The target is a DUF4440 domain-containing protein from Mammaliicoccus.

Target sequence: MTFIKQQFYELEISHLNANNREDKDIILNLLDENFKEIGKSGKIIKKSDIENNSLHTFEYKISEFVTEKIQKGIVLVTYKLFNETDNVTTNRSTLWIRKNSEWKMRFHQGTII

Starting binder sequence: DPGAVASLTLEEMLAADLPEDKPAPWYAVAMEKDGQLIVYFYPRITKKEVIAKYNALEKEYKAKGFTNFRIPAPARLLK

All structures and binding outcomes here are computed predictions, not measurements.

## Trial 1: Y40→E/F41→V

Both changes fall in the binder's third strand. Y40 rests against target K61, while F41 contacts target I13, N17 and Y60 and pairs its backbone with that of Y60. With Y40→E/F41→V, predicted binding weakens, and the starting design remains the parent sequence.

V41 keeps the backbone pairing but no longer reaches N17. E40 still touches K61 but lies near target E59 and E84, and binder Y61 loses its hydrogen bond to target K61. Repulsion between like charges is a plausible cause, although the two changes cannot be separated.

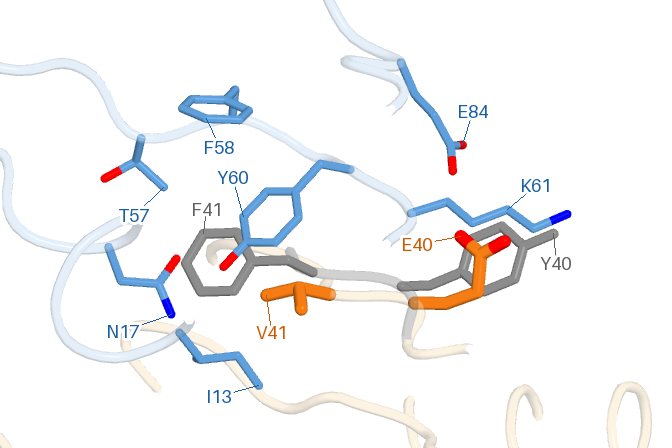
Y40→E/F41→V near target I13, N17, Y60, K61 and E84, with old side chains in gray, new ones in orange and target residues in blue. Only one of the repeated predictions is pictured each time, with dashes for its possible hydrogen bonds; the discussion ignores those that don't recur across predictions.

## Trial 2: L37→H/F41→Y

L37, earlier in the third strand, nestles against target M1, Y9 and F65. It becomes histidine, while F41, beside target I13, N17 and Y60, gains a hydroxyl. Against the parent sequence, L37→H/F41→Y likely loses on binding by a wide margin.

H37 only grazes target I62, S63 and E64, and Y41 retains only Y60. Binder S7 and E32 also lose their contacts with target Y9 and M1, respectively. A polar ring probably suits leucine's hydrophobic patch poorly, though the tyrosine may share the blame.

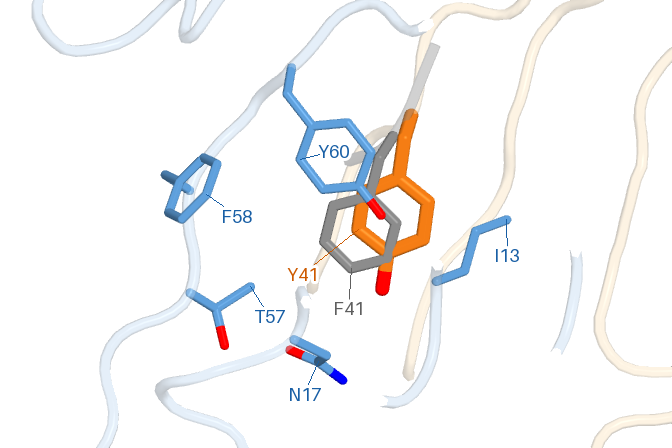
F41→Y beside target I13, N17, T57, F58 and Y60.

## Trial 3: W26→F/F41→P

W26, in the binder's second strand, shares target I13 and N17 with F41, whose backbone bonds to target Y60. W26→F/F41→P is expected to weaken the complex greatly.

The variant cannot be placed reliably on the target. Proline lacks an amide hydrogen and tends to distort strands, so it may break the pairing with Y60. The smaller ring at position 26 could also cover less of the target helix.

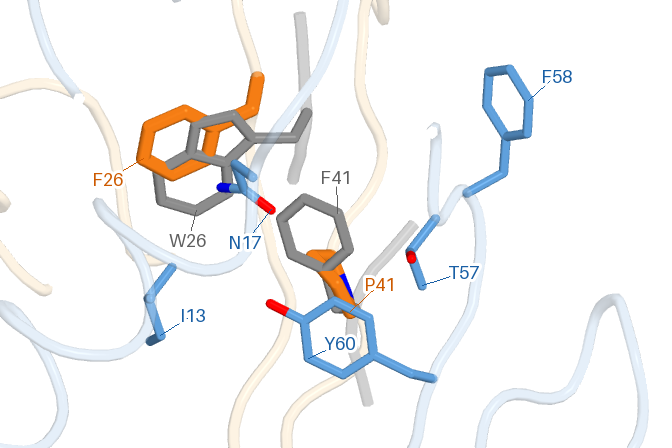
W26→F/F41→P with target I13, N17, T57, F58 and Y60.

## Trial 4: E32→I/L37→E

Binder E32, in the second strand, touches target M1 and hydrogen bonds to its backbone, while L37 meets target M1, Y9 and F65. Relative to the parent sequence, E32→I/L37→E is predicted to be highly detrimental to binding.

No dependable arrangement of the complex emerges. Burying a carboxylate against methionine and aromatic rings is costly, which makes E37 a reasonable suspect.

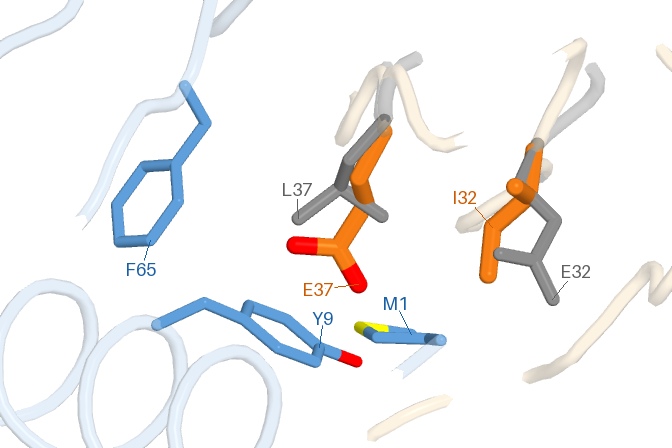
E32→I/L37→E laid onto the parent's pose, beside target M1, Y9 and F65.

## Trial 5: E32→I

The change at binder E32, which bonds to the backbone of target M1, now appears alone. The E32→I variant is predicted to bind about as tightly as the parent sequence and is not carried forward.

I32 still touches M1 without the hydrogen bond, and the bond from binder S7 to target Y9 also disappears. Neither bond seems essential. The comparison points to L37→E as the main source of harm in trial 4.

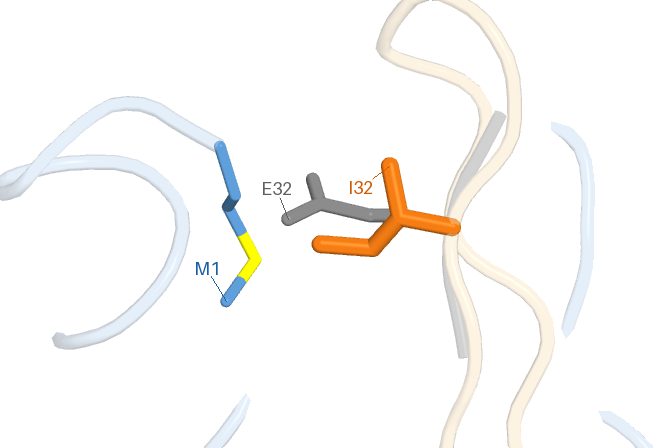
E32→I next to target M1.

## Trial 6: L37→G/P72→V

Binder L37 gives up the side chain that meets target M1, Y9 and F65. P72, in the fourth strand, only brushes target Y9 and becomes valine. With L37→G/P72→V, modelled binding weakens sharply.

G37 makes a backbone hydrogen bond to Y9, but binder S7 loses its bond to that residue and V72 has no stable contact. Glycine cannot fill the hydrophobic patch and may loosen the strand, an inference consistent with the other replacements of L37.

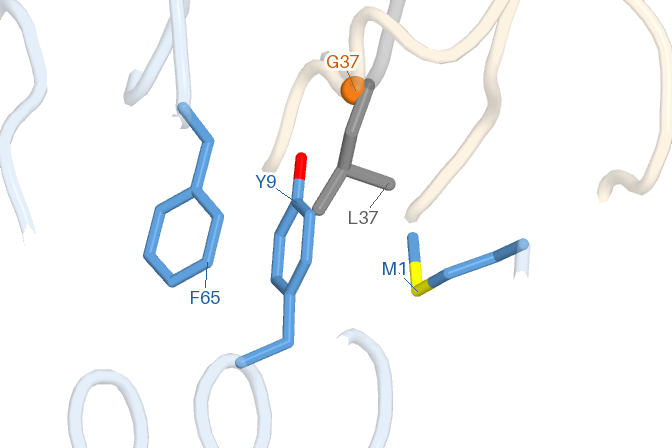
L37→G with target M1, Y9 and F65.

## Trial 7: G35→M/P43→L

Binder G35, in a loop, bonds through its backbone to target K5, and P43, in the third strand, lies against target T57, F58 and E59. Against the parent sequence, G35→M/P43→L is expected to lose heavily on binding.

Both positions keep their partners, and L43 adds a backbone hydrogen bond to E59. Binder I38 gains contact with target S63, and Y40 bonds to target K61. However, binder Y42 leaves E59, and R76 loses its salt bridge to target D23. This exchange does not clearly explain so large a loss; glycine and proline may help to hold the binder's shape.

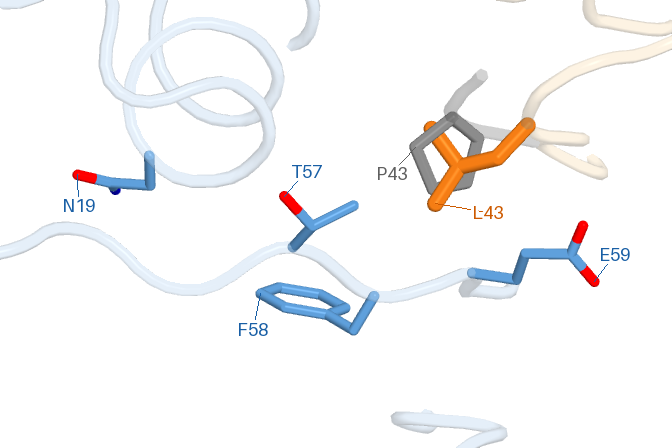
P43→L among target N19, T57, F58 and E59.

## Trial 8: Y42→R

Y42, in the binder's third strand, leans on target E59. Y42→R is expected to strengthen the complex, and the variant becomes the parent sequence.

R42 keeps the contact with E59 and forms a salt bridge with target E84. Binder V5 gains target S14, V39 trades target Y9 for I13 and I62, and Y61 loses its bond to target K61. Arginine probably helps because its long side chain can still pack while bringing positive charge to an acidic patch.

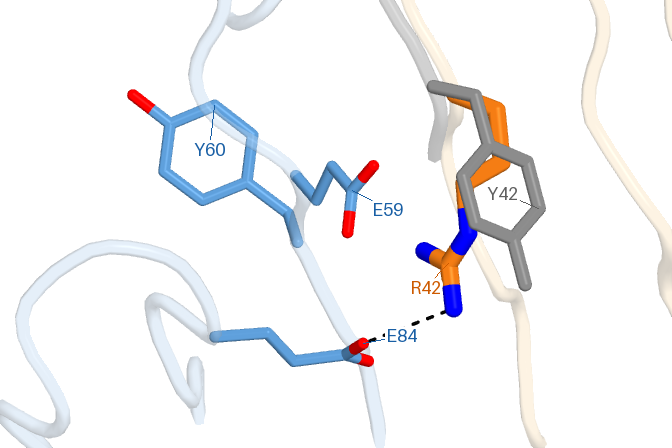
Y42→R beside target E59, Y60 and E84.

## Trial 9: E32→Q/Y40→R

Binder E32, the partner of target M1, loses its charge, while Y40, resting on target K61, gains one. Relative to the parent sequence, E32→Q/Y40→R is likely very detrimental to binding.

The predicted complex is too uncertain to show new contacts. Since position 32 tolerates isoleucine, suspicion falls on R40, which would put positive charge beside K61. A residue that helps at position 42 need not suit a nearby site.

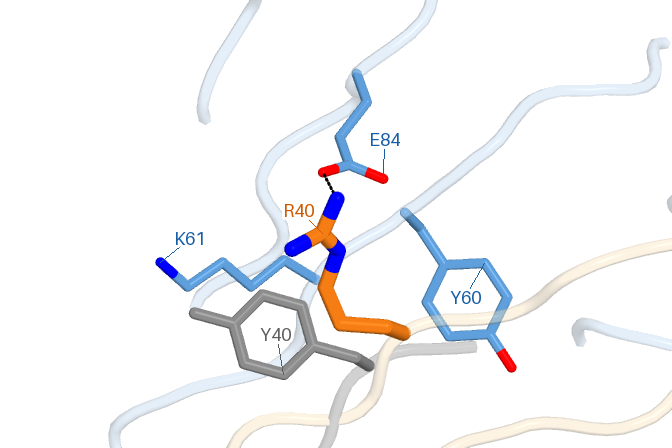
Y40→R near target Y60, K61 and E84.

## Trial 10: A30→S/P72→A

In the current parent sequence, A30 in the second strand touches target Y9, and P72 in the fourth touches target I13. The A30→S/P72→A variant is predicted to bind more tightly, and both changes are carried forward.

S30 and A72 each only skim Y9. Binder V39 regains Y9, Y40 reaches target E84, and Y61 again bonds to target K61. Meanwhile V5 leaves target S14, and S7 loses its bonds to target Y9 and E10. The benefit may come from the sheet settling differently on the target, and neither change can take sole credit.

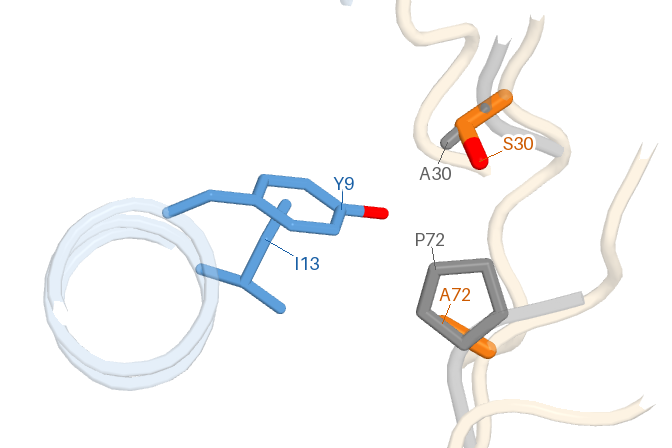
A30→S/P72→A with target Y9 and I13.

## Trial 11: P25→T/R44→Q

These binder loop residues both lie near target N19: P25 bonds to it through the backbone, and R44 makes glancing contact. With P25→T/R44→Q, computed binding weakens greatly.

T25 loses that bond and merely brushes target N17, Q44 has no lasting contact, and binder Y40 leaves target E84. Proline's rigidity may position the loop, though removing a positive charge near an acidic surface could also matter.

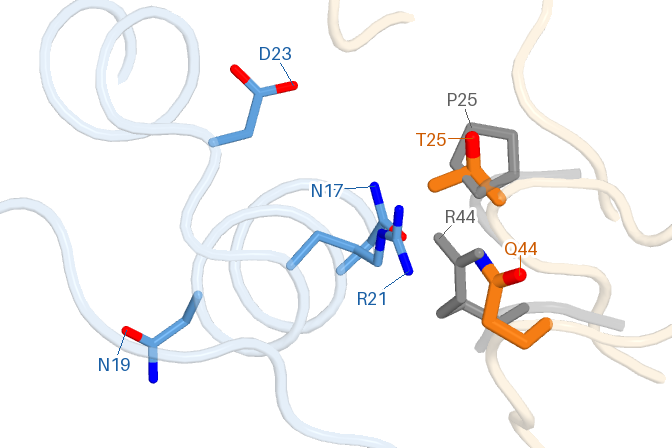
P25→T/R44→Q near target N17, N19, R21 and D23.

## Trial 12: V5→S/F41→L

V5, in the binder's first strand, sits against target E10, while F41 contacts target I13, N17 and Y60. Against the parent sequence, V5→S/F41→L likely loses badly on binding.

The variant has no reliable placement, so contacts offer no explanation. Serine gives up valine's nonpolar surface and strong preference for strands, and leucine may fit differently at position 41. Either could contribute.

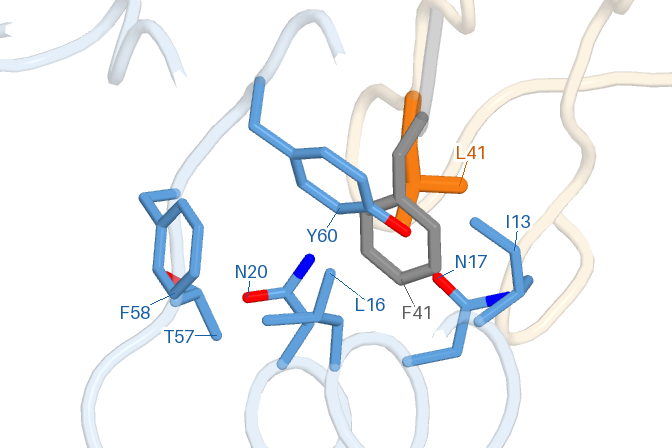
F41→L among target I13, L16, N17, F58 and Y60.

## Trial 13: V5→D/R42→V

Binder V5, next to target E10, becomes acidic, and R42 loses the side chain that engages target E59 and E84. V5→D/R42→V is expected to weaken the complex severely.

Again the binder's position is unresolved. Both changes make it more negative where the target is already acidic, so unfavorable electrostatics is a likely reason.

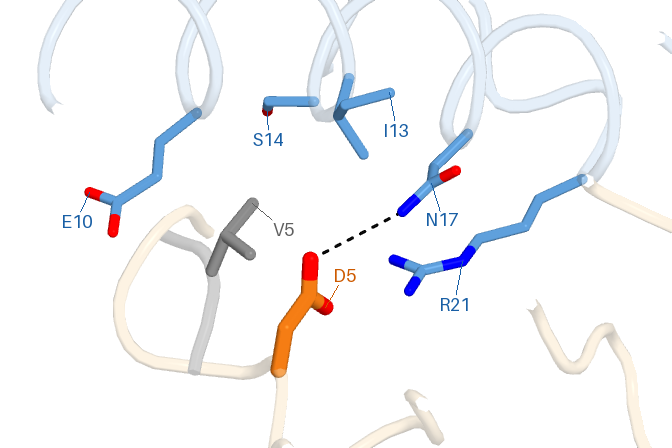
V5→D with target E10, I13, S14, N17 and R21.

## Trial 14: F41→S/A73→L

Binder F41 exchanges the ring that contacts target I13, N17 and Y60 for a small polar group. A73, in the fourth strand, has no persistent target contact and becomes leucine. F41→S/A73→L is predicted to benefit binding, and both changes enter the parent sequence.

S41 hydrogen bonds to N17 while keeping its packing and backbone pairing with Y60. L73 stays clear of the target, so any contribution probably acts through the binder's fold. The gain comes even though binder Y40 and R42 lose target E84, and R76 loses a salt bridge to target E22. The new hydrogen bond may compensate, and in this combination position 41 does not need a ring.

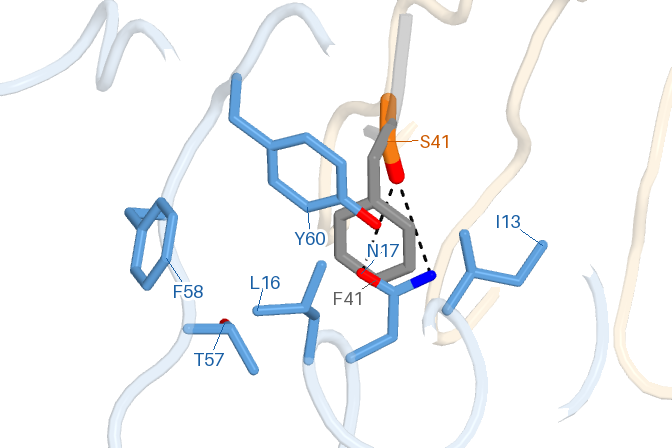
F41→S among target I13, L16, N17, F58 and Y60.

## Trial 15: V39→E

V39, midway along the binder's third strand, fits against target Y9 and I62 and pairs its backbone with that of I62. The V39→E variant is predicted to bind far less tightly than the parent sequence.

No trustworthy complex results. Glutamate would bring charge into a largely nonpolar site, probably disturbing both the packing and the strand pairing.

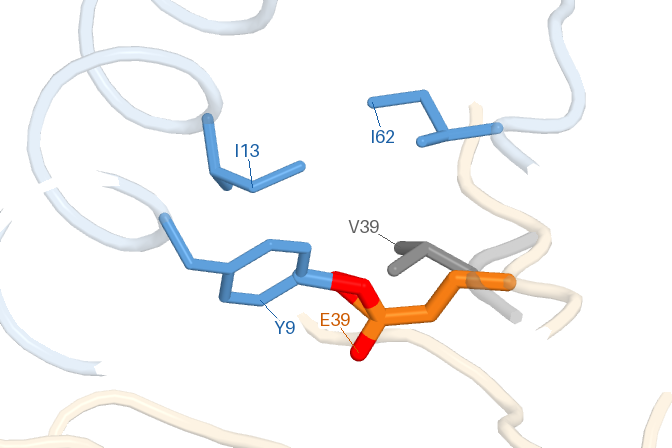
V39→E beside target Y9, I13 and I62.

## Trial 16: S30→T/A72→V

Binder S30 now rests on target Y9, and A72 lightly touches target Y9 and I13. With S30→T/A72→V, predicted binding weakens.

The new residues keep the same contacts, but others move: binder V39 shifts from target Y9 to I13, and Y40 from target K61 to E59. The larger, branched side chains may nudge the sheet out of its preferred fit.

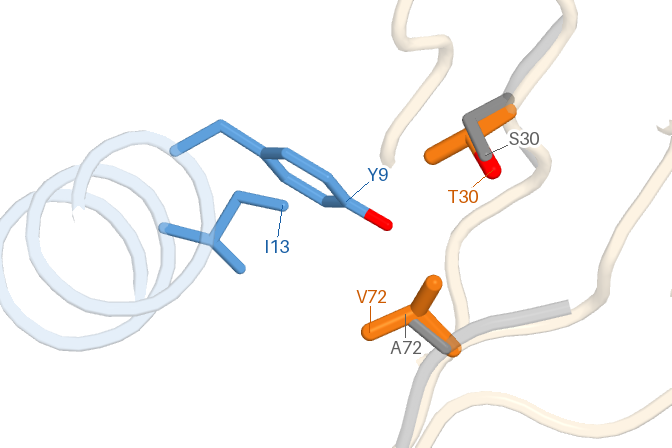
S30→T/A72→V with target Y9 and I13.

## Trial 17: G3→I/P25→L

In the binder's loops, G3 bonds through its backbone to target S14, and P25 now just grazes target N19. Against the parent sequence, G3→I/P25→L is expected to lose substantially on binding.

The binder shifts on the target. I3 touches target E10 instead of S14, while L25 meets target S14, N17, A18 and I26 and makes a backbone hydrogen bond to N17. Binder V5 loses target E10 and I13, and W26 swaps N17 for E10. The added bulk appears to make new contacts at the cost of a better overall fit.

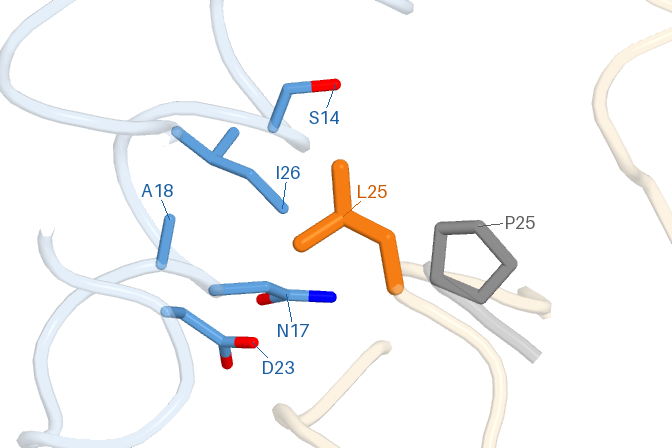
P25→L near target S14, N17, A18, D23 and I26, with the old binder laid onto the new pose.

## The resulting design

The best design is that of trial 14, which carries A30→S/F41→S/Y42→R/P72→A/A73→L and is predicted to bind far better than the start.

Final binder sequence: DPGAVASLTLEEMLAADLPEDKPAPWYAVSMEKDGQLIVYSRPRITKKEVIAKYNALEKEYKAKGFTNFRIALPARLLK

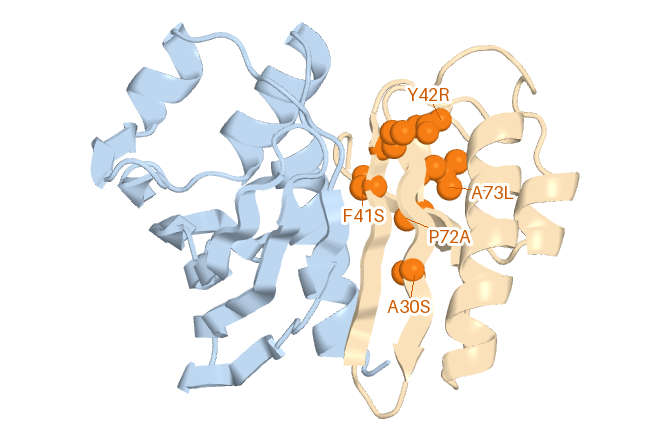
The final complex, with the target in pale blue, the binder in pale orange and side chains that differ from the start as orange spheres.

The predictions favor a binder whose third strand pairs with target I62 and Y60 through positions 39 and 41. Along it, they favor hydrophobic L37 and V39 near target Y9, uncharged Y40 against target K61, and positive R42 beside target E59. Serine suits position 41, where it bonds to target N17, at least when accompanied by L73.

Around this strand, the favored design keeps V5 and W26 against the target helix and small side chains at positions 30 and 72, while position 32 tolerates isoleucine. The predictions argue against charge at positions 37, 39 and 40, polar residues at 5, and proline at 41. They also discourage replacing binder G3, P25, G35 or P43. Most of these warnings rest on paired changes, and the firmest is to keep acidic side chains out of the hydrophobic sites at 37 and 39.